A methionine sits in the middle of this binding site, with a proline and a phenylalanine nearby and an aspartate on either side. What should an antibody offer to a greasy patch with acidic edges? Our target is an acyl carrier protein from Comamonadaceae, and our binder is an antibody Fv.

The target sequence: MTDDPLIPWLRSELARLLDVPTDRIAADTQILELGLDSLAAVRLCGTISEKVGFDVDPMLVFDFPTIDEMVTHLRGLASATEPNA

The starting design: VH: DVQLQESGPSLVKPSQTLSLTCSVTGDSISGDIWSWIRKFPGNRLEYMGYVFDDEVKYYNPSLKSRISITRDTSKNQYYLDLNSVTTEDTATYYCANEKKAYWGQGTLVTVSA VL: DIVLTQSPATLSVTPGNSVSLSCRASQSISNKLHWYQQKSHESPRLLIKAASTRESGIPSRFSGSGSGTDFTLSINSVETEDFGMYFCQQVYGSPRTFGGGTKLEIK

Predicted structure:
């Protein structure tokens, strides 16, 4: 999933929320260790819901604390919600 | 020292609304996620939902037409309302903050005619 | 919903012996599985988060392992205070779901 366009988008969103350079945020960085508080995590989940086009549980960041984990999970949810091709 | 305490009626009649309060001491409920979880007779646990604020909430789809979770930050309390209860809603109800691993002691609510 | 199947339903053990409790998920949930203990008349107590990370204050005789669909809680040298119910919880999918529990009782 290193080629998924959601990865660089999430890096940019998290860098903005955390007020850090994007190079501080790798796809396997534990983002809660960088100081993301609950309000910011919930706001991020709202922004993610808009980006992916379906409702995302605001607990996402707490349960999937790296970009890799979030993207893999979000893509799994998108596949499950589509009509079977 | 954070404590969560459920309160409300222990007996509710079918078709009525079950209303519970979680009182939180030792921490502010603002800016965090607060959940309701219930345990049925026979030890089956069900996640009911949570509240963050007036706009950000989650309800288990199995309950979404009947459940409401709200909060009052001035009282440092959050609430469960479950409409149109049946005997199958008899359970011990817990309030919880899962991220911080805080749980209330639980309150048994029996739904009976 | 993601179904968690715990086995055995009841496990009888003499204090001092070791046990393993199983939780199997109906689909892969990565490592997004928590273990709780609940003794009679108490609230659930978080033991293990994310399959293998012991919560602060939990004795080292508790350990968790597994990923994907098969998960194990191990208790080395069971103590008398360990008897009670054990539940697994998945936090991969919505709704969050729990297993049916394993009762750990004295033999």
């Amino acid at each position: 999933m290193t080629d998924d366009p959601l990865i660089p988008w999430l890096r940019s969103e998290l860098a903005r929320l955390l007020d850090v350079p994007t190079d501080r945020i790798a796809a396997d960085t534990q983002i809660l260790e960088l100081g993301l508080d609950s309000l910011a995590a919930v706001r991020l989940c709202g922004t993610i819901s808009e980006k992916v086009g379906f409702d995302v549980d605001p607990m996402l960041v707490f349960d999937f604390p790296t970009i890799d984990e979030m993207v893999t999970h979000l893509r799994g949810l998108a596949s499950a919600t589509e009509p079977n091709a | 020292d954070v404590q969560l305490q459920e309160s409300g009626p222990s007996l509710v009649k079918p078709s009525q609304t079950l209303s519970l309060t979680c009182s939180v001491t030792g921490d502010s409920i603002s800016g965090d996620i607060w959940s309701w979880i219930r345990k049925f007779p026979g030890n089956r646990l069900e996640y009911m939902g949570y509240v963050f604020d007036d706009e950000v909430k989650y309800y288990n789809p199995s309950l979404k037409s009947r459940i409401s979770i709200t909060r009052d930050t001035s009282k440092n309390q959050y609430y469960l309302d479950l409409n149109s209860v049946t005997t199958e809603d008899t359970a011990t109800y817990y309030c919880a903050n899962e991220k911080k691993a805080y749980w209330g002691q639980g309150t048994l609510v029996t739904v009976s005619a | 919903d993601i179904v968690l199947t715990q086995s055995p339903a009841t496990l009888s053990v003499t204090p001092g012996n070791s046990v393993s409790l199983s939780c199997r998920a109906s689909q892969s949930i990565s490592n997004k599985l928590h273990w709780y203990q609940q003794k009679s008349h108490e609230s659930p107590r978080l033991l293990i988060k994310a399959a293998s990370t012991r919560e602060s204050g939990i004795p080292s005789r508790f350990s968790g392992s597994g990923s994907g669909t098969d998960f194990t809680l191990s208790i080395n040298s069971v103590e008398t205070e360990d008897f009670g119910m054990y539940f697994c919880q998945q936090v991969y999918g919505s709704p969050r779901t729990f297993g049916g529990g394993t009762k750990l009782e004295i033999k």

Every structure and outcome here is computed from a predicted complex and its interface, and nothing is measured. HC and LC mark the binder's heavy and light chains, each numbered sequentially along the sequence shown. Each mutant is built on the best design so far, the reference, and compared with it.

At the start, HC I33 and HC Y50 lie against that methionine, target M59, and HC Y50 also hydrogen-bonds to target D57. HC F52 covers target L39 and V42, while HC K99 reaches target S38 and F62. LC R96 and LC K32 form salt bridges with target D63 and E69, respectively.

What happens if we make HC D32→K, HC F52→Y and LC R96→G together?

Prediction: the mutant comes out behind, and the reference stays. The model cannot place it reliably on the target, so we have only the old contacts to reason from. Glycine cannot replace the salt bridge from LC R96 to target D63, tyrosine adds a polar hydroxyl to a ring that lay on target L39 and V42, and lysine reverses a charge near target S38. Any of these could contribute.

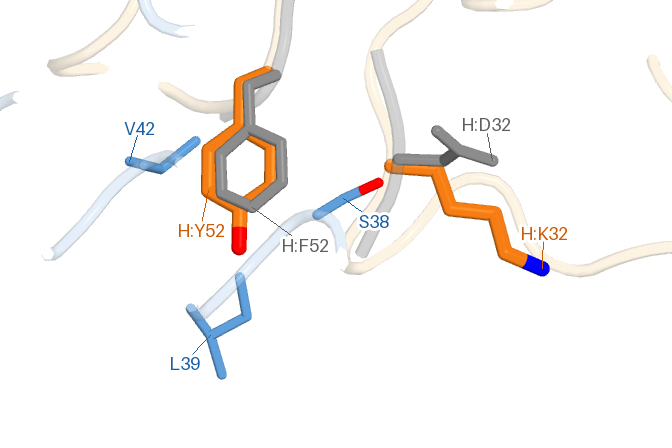
HC F52→Y and HC D32→K beside target S38, L39 and V42, with old side chains in gray, new ones in orange and target residues in blue. Each close-up shows one of several predicted models, with close polar atoms joined by dashes; a bond that most other predictions lack is treated as absent in the text.

How about HC G31→N with LC V91→Y?

Prediction: this pair comes out ahead and becomes the reference. In CDR-H1, the asparagine only grazes target S38 and L39, as the glycine did. In CDR-L3, the tyrosine rests against target D63, as the valine did. Elsewhere, LC R96 gains contact with target M59, and LC K32 stops packing against target D63. These small shifts do not clearly explain the gain or tell us which swap supplies it.

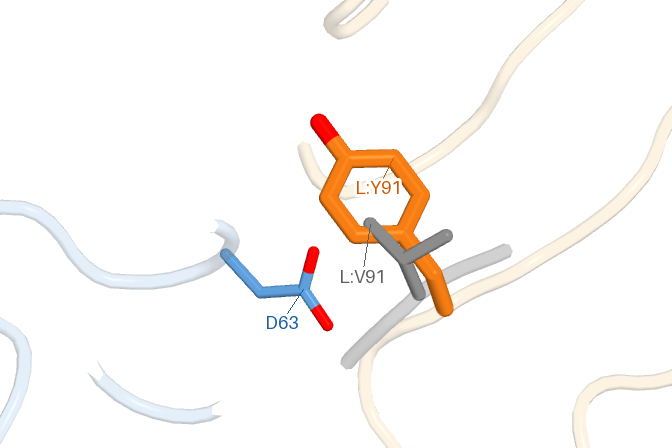
LC V91→Y beside target D63.

Where do HC N31→G, HC D53→N and HC E98→L take us?

Prediction: by the model, the mutant is less likely to bind, so we keep none of it. Returning to glycine loses a faint touch on target L39. HC positions 53 and 98 have no consistent contact with the target before or after. Removing their negative charges might alter the loops that carry them, but the contacts leave the result largely unexplained.

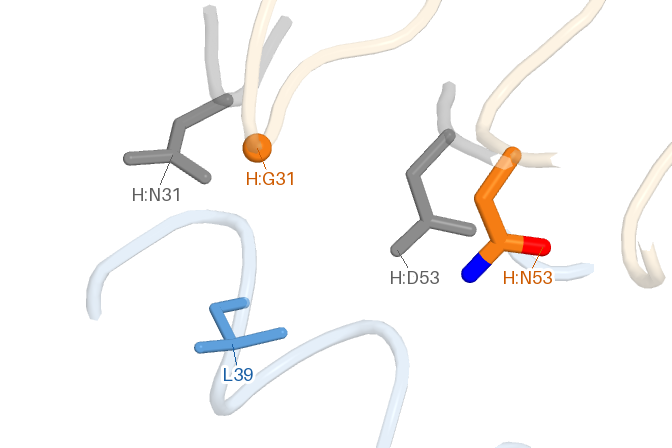
HC N31→G and HC D53→N, shown with target L39.

What would you expect from HC I33→F, HC K99→Q and LC Y91→V?

Prediction: binding becomes more likely in the model, and all three swaps pass into the new reference. In the previous one, HC I33 touches target M59 and F62. The phenylalanine keeps those contacts and extends to target S38, V42 and P58, as a broad ring can on a mostly nonpolar surface. In CDR-H3, the glutamine keeps the lysine's contact with target F62 and adds target M59. LC position 91 returns to its starting valine, still against target D63.

There are losses too: HC Y50 leaves target P58, LC R96 leaves target M59, and LC S94 gives up its hydrogen bond to target D57. Fuller coverage of the central patch plausibly outweighs them, although no swap is tested alone.

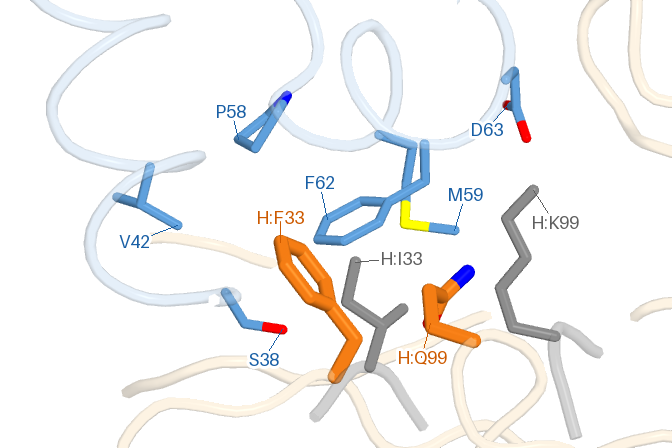
HC I33→F and HC K99→Q among target S38, V42, P58, M59, F62 and D63.

Suppose we make HC N31→H and HC Y50→L. Which way does it go?

Prediction: the mutant falls far behind. HC N31 now lies against target L39, and histidine does likewise. In CDR-H2, leucine preserves the contact with target M59 but has no hydroxyl to offer target D57. The lost hydrogen bond and ring are likely costs, and a renewed contact between LC R96 and target M59 does not rescue the design.

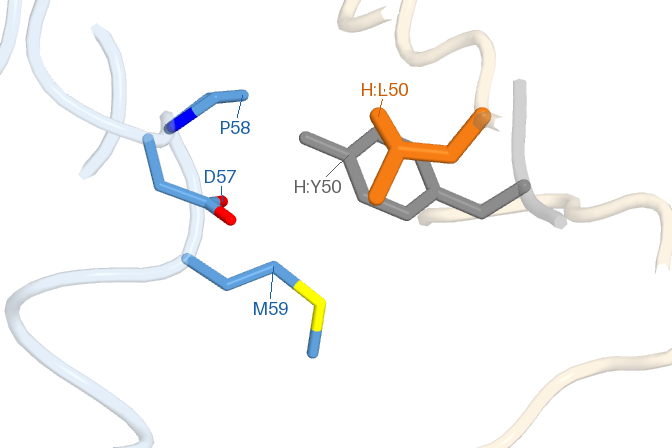
HC Y50→L beside target D57, P58 and M59.

What do two leucines do, as HC F33→L and LC Y92→L?

Prediction: the model rates this design much less likely to bind. LC L92 still meets target F64, as the tyrosine did. HC L33 retains target M59 and F62 but no longer reaches target S38, V42 or P58. That resembles the footprint of the earlier isoleucine, which suggests that this position needs breadth as well as a nonpolar character. The LC swap may share the blame.

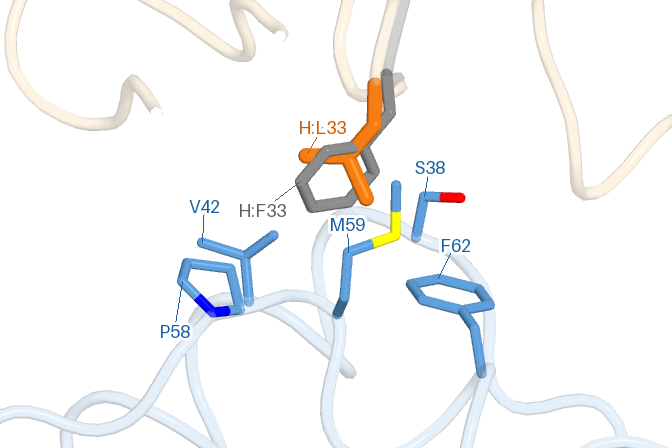
HC F33→L with target S38, V42, P58, M59 and F62.

And if we combine HC N31→L, HC D32→H and HC F33→Y, all in CDR-H1?

Prediction: it trails the reference by a wide margin. HC L31 stays on target L39 and gains a backbone hydrogen bond to target S38, while the histidine loses the hydrogen bond that HC D32 makes to that serine. HC Y33 bonds to the backbone of target P58 and keeps target M59 and F62, but parts from target S38 and V42. Perhaps satisfying the hydroxyl shifts the ring. Notice that new hydrogen bonds do not guarantee a better design.

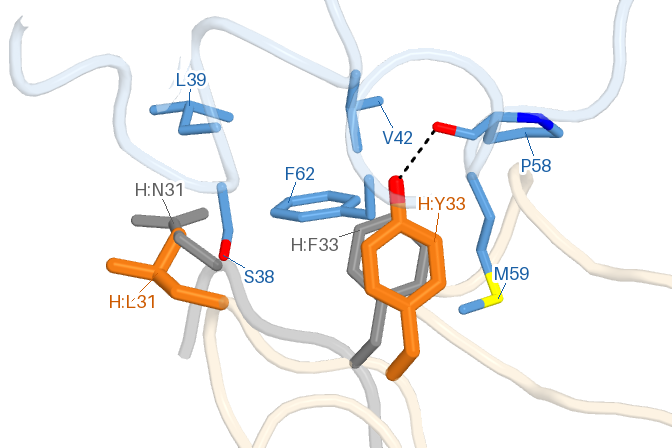
HC F33→Y and HC N31→L with target S38, L39, V42, P58, M59 and F62.

How does HC D32→I fare alongside HC V56→F?

Prediction: the pair comes out behind. HC V56 touches target P58, and the larger phenylalanine reaches target V42 and R43 as well. LC S94 regains its hydrogen bond to target D57, and LC R96 its contact with target M59. The isoleucine, however, loses the aspartate's hydrogen bond to target S38. That bond may matter more than the added contacts, or the new ring may fit awkwardly.

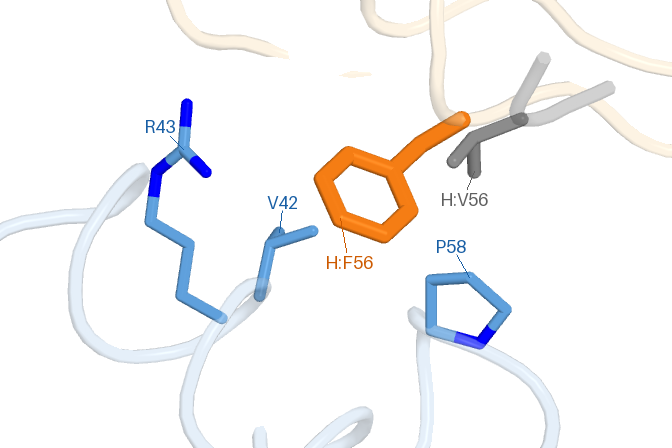
HC V56→F beside target V42, R43 and P58.

What about a pair of methionines, HC N31→M and HC Q99→M?

Prediction: this mutant is less likely to bind than the reference, by the model. HC M31 still touches target L39, and HC M99 still touches target M59 and F62. Trading polar amides for greasy side chains looks reasonable beside such partners, and the unchanged contacts do not explain the decline.

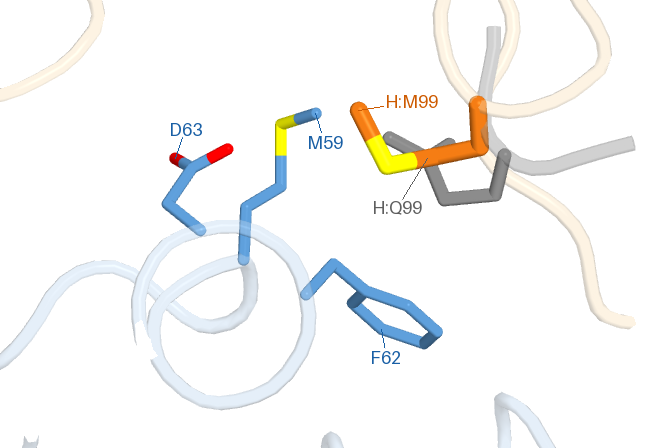
HC Q99→M beside target M59, F62 and D63.

Where would you place HC F52→Y with LC V91→E?

Prediction: far behind, with no trustworthy arrangement of the complex. LC V91 lies against target D63, so a glutamate there could set like charges side by side. HC F52 covers target S38, L39 and V42, where a hydroxyl may be hard to accommodate. Both mutants with this tyrosine lack a reliable placement, but each carries other swaps that could be responsible.

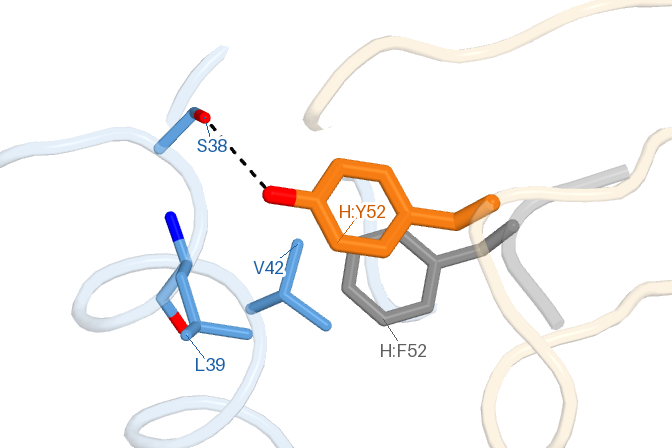
HC F52→Y beside target S38, L39 and V42.

What if we change position 31 in both chains, with HC N31→R and LC N31→L?

Prediction: modelled binding becomes much less likely. The arginine keeps the contact with target L39, the leucine loses a glancing contact with target E69, and HC Q99 slips off target M59. These changes seem too modest to explain so large a drop. A positive charge is evidently no guarantee of progress against an acidic target.

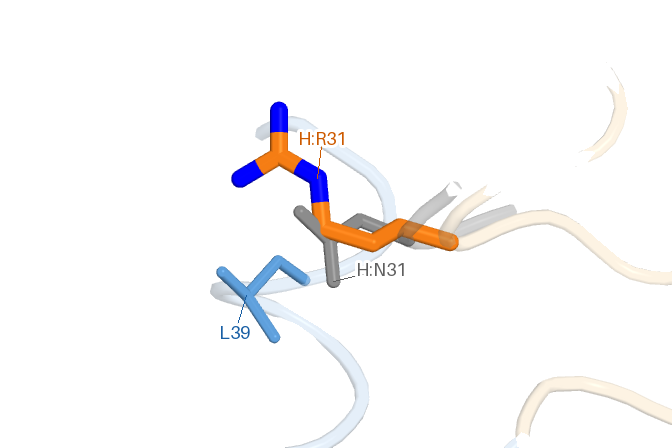
HC N31→R beside target L39.

How does the site respond to HC Y50→D and HC Q99→D?

Prediction: the design lands far behind, and the model finds no dependable way to seat it. In the reference, HC Y50 bonds to target D57 and touches target M59, while HC Q99 lies on target M59 and F62. Aspartates would bring short, charged side chains to this nonpolar patch, close to the target's own acids. Repulsion and the cost of shedding water are both plausible penalties.

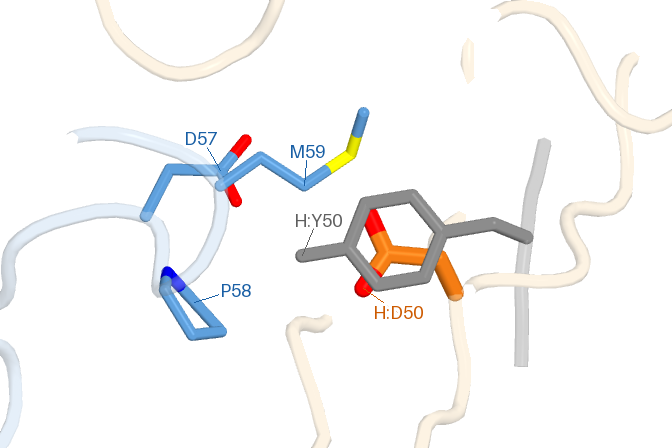
HC Y50→D beside target D57, P58 and M59.

What comes of HC Y50→W together with LC V91→S?

Prediction: it comes out behind the reference. Tryptophan keeps target M59 and adds target P58, but the hydrogen bond to target D57 disappears. The small serine only brushes target D63 and F64, whereas valine sat against target D63. Either the missing bond or the looser LC packing could account for the result.

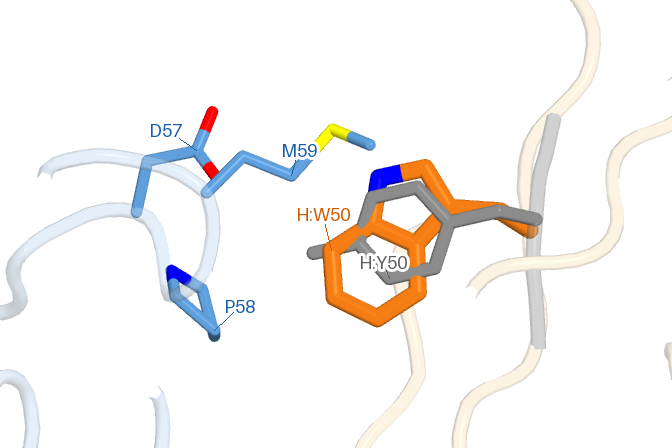
HC Y50→W with target D57, P58 and M59.

And HC N31→D with HC Y50→F?

Prediction: the model makes this one less likely to bind. The aspartate remains on target L39. Phenylalanine, like tryptophan, touches target P58 and M59 without bonding to target D57. Every replacement of HC Y50 accompanies a loss, and the losses are smaller with aromatic replacements. We can infer that both ring and hydroxyl contribute, remembering that each mutant has a second swap.

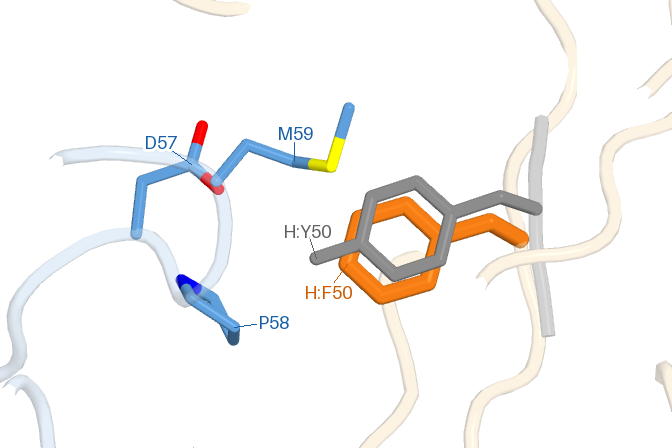
HC Y50→F beside target D57, P58 and M59.

What do you make of HC D54→E and HC E55→R, neighbours in CDR-H2?

Prediction: the mutant comes out ahead and takes over as the reference. Neither position holds a lasting contact with the target, before or after, so direct contacts do not explain the gain. One swap lengthens an acidic side chain, and the other reverses a charge. A less negative loop might suit this acidic target, or the loop's shape might benefit, but both ideas are conjecture.

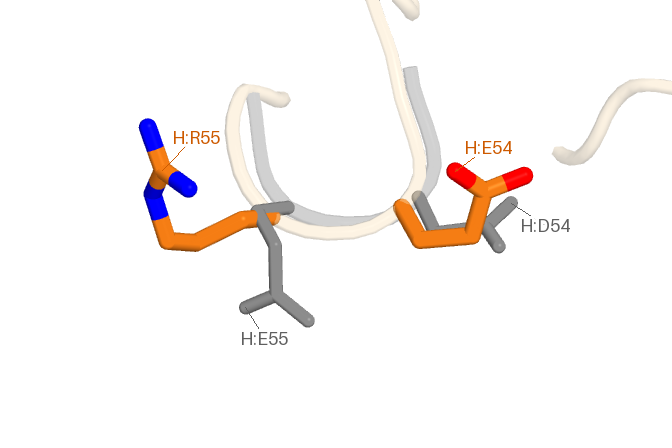
HC D54→E and HC E55→R, with no target residue near enough to be drawn.

This reference is the best design overall, far ahead of the start in the prediction, with a modelled interface of moderate confidence. It carries HC G31→N, HC I33→F, HC D54→E, HC E55→R and HC K99→Q, and its LC is back to the starting sequence.

The final design: VH: DVQLQESGPSLVKPSQTLSLTCSVTGDSISNDFWSWIRKFPGNRLEYMGYVFDERVKYYNPSLKSRISITRDTSKNQYYLDLNSVTTEDTATYYCANEQKAYWGQGTLVTVSA VL: DIVLTQSPATLSVTPGNSVSLSCRASQSISNKLHWYQQKSHESPRLLIKAASTRESGIPSRFSGSGSGTDFTLSINSVETEDFGMYFCQQVYGSPRTFGGGTKLEIK

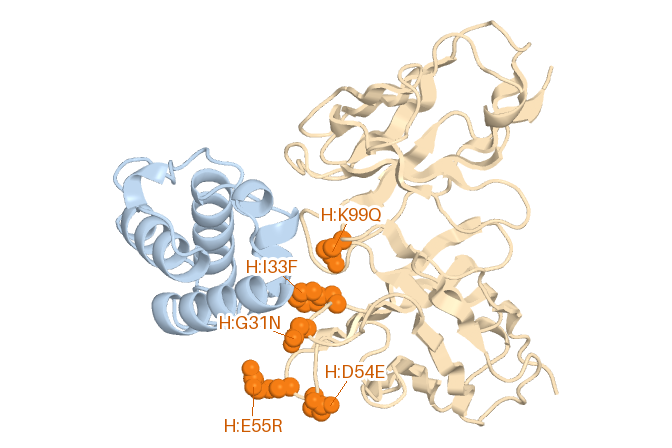
The whole final complex, with the target in pale blue, the binder in pale orange and side chains that differ from the start as orange spheres.

So what does this target want from a binder? Since swaps always come in groups, our answers for single positions are inferences. At the centre, the predictions favor phenylalanine at HC 33, spanning target S38, V42, P58, M59 and F62, with glutamine at HC 99 alongside. They favor phenylalanine at HC 52 over target L39 and V42, and valine at HC 56 on target P58.

Around that core, they favor well-placed polar groups: HC Y50 bonding to target D57, HC D32 bonding to target S38, and HC N31 beside target L39. LC R96 and LC K32 answer the charges of target D63 and E69, while LC V91 and LC Y92 rest on target D63 and F64. HC E54 and HC R55 are favored as a pair without steady contact.

The predictions argue against an aliphatic side chain at HC 33, a hydroxyl on the ring at HC 33 or HC 52, giving up the bonds made by HC Y50, HC D32 or LC R96, and placing acids against the nonpolar patch or the aspartates that border it.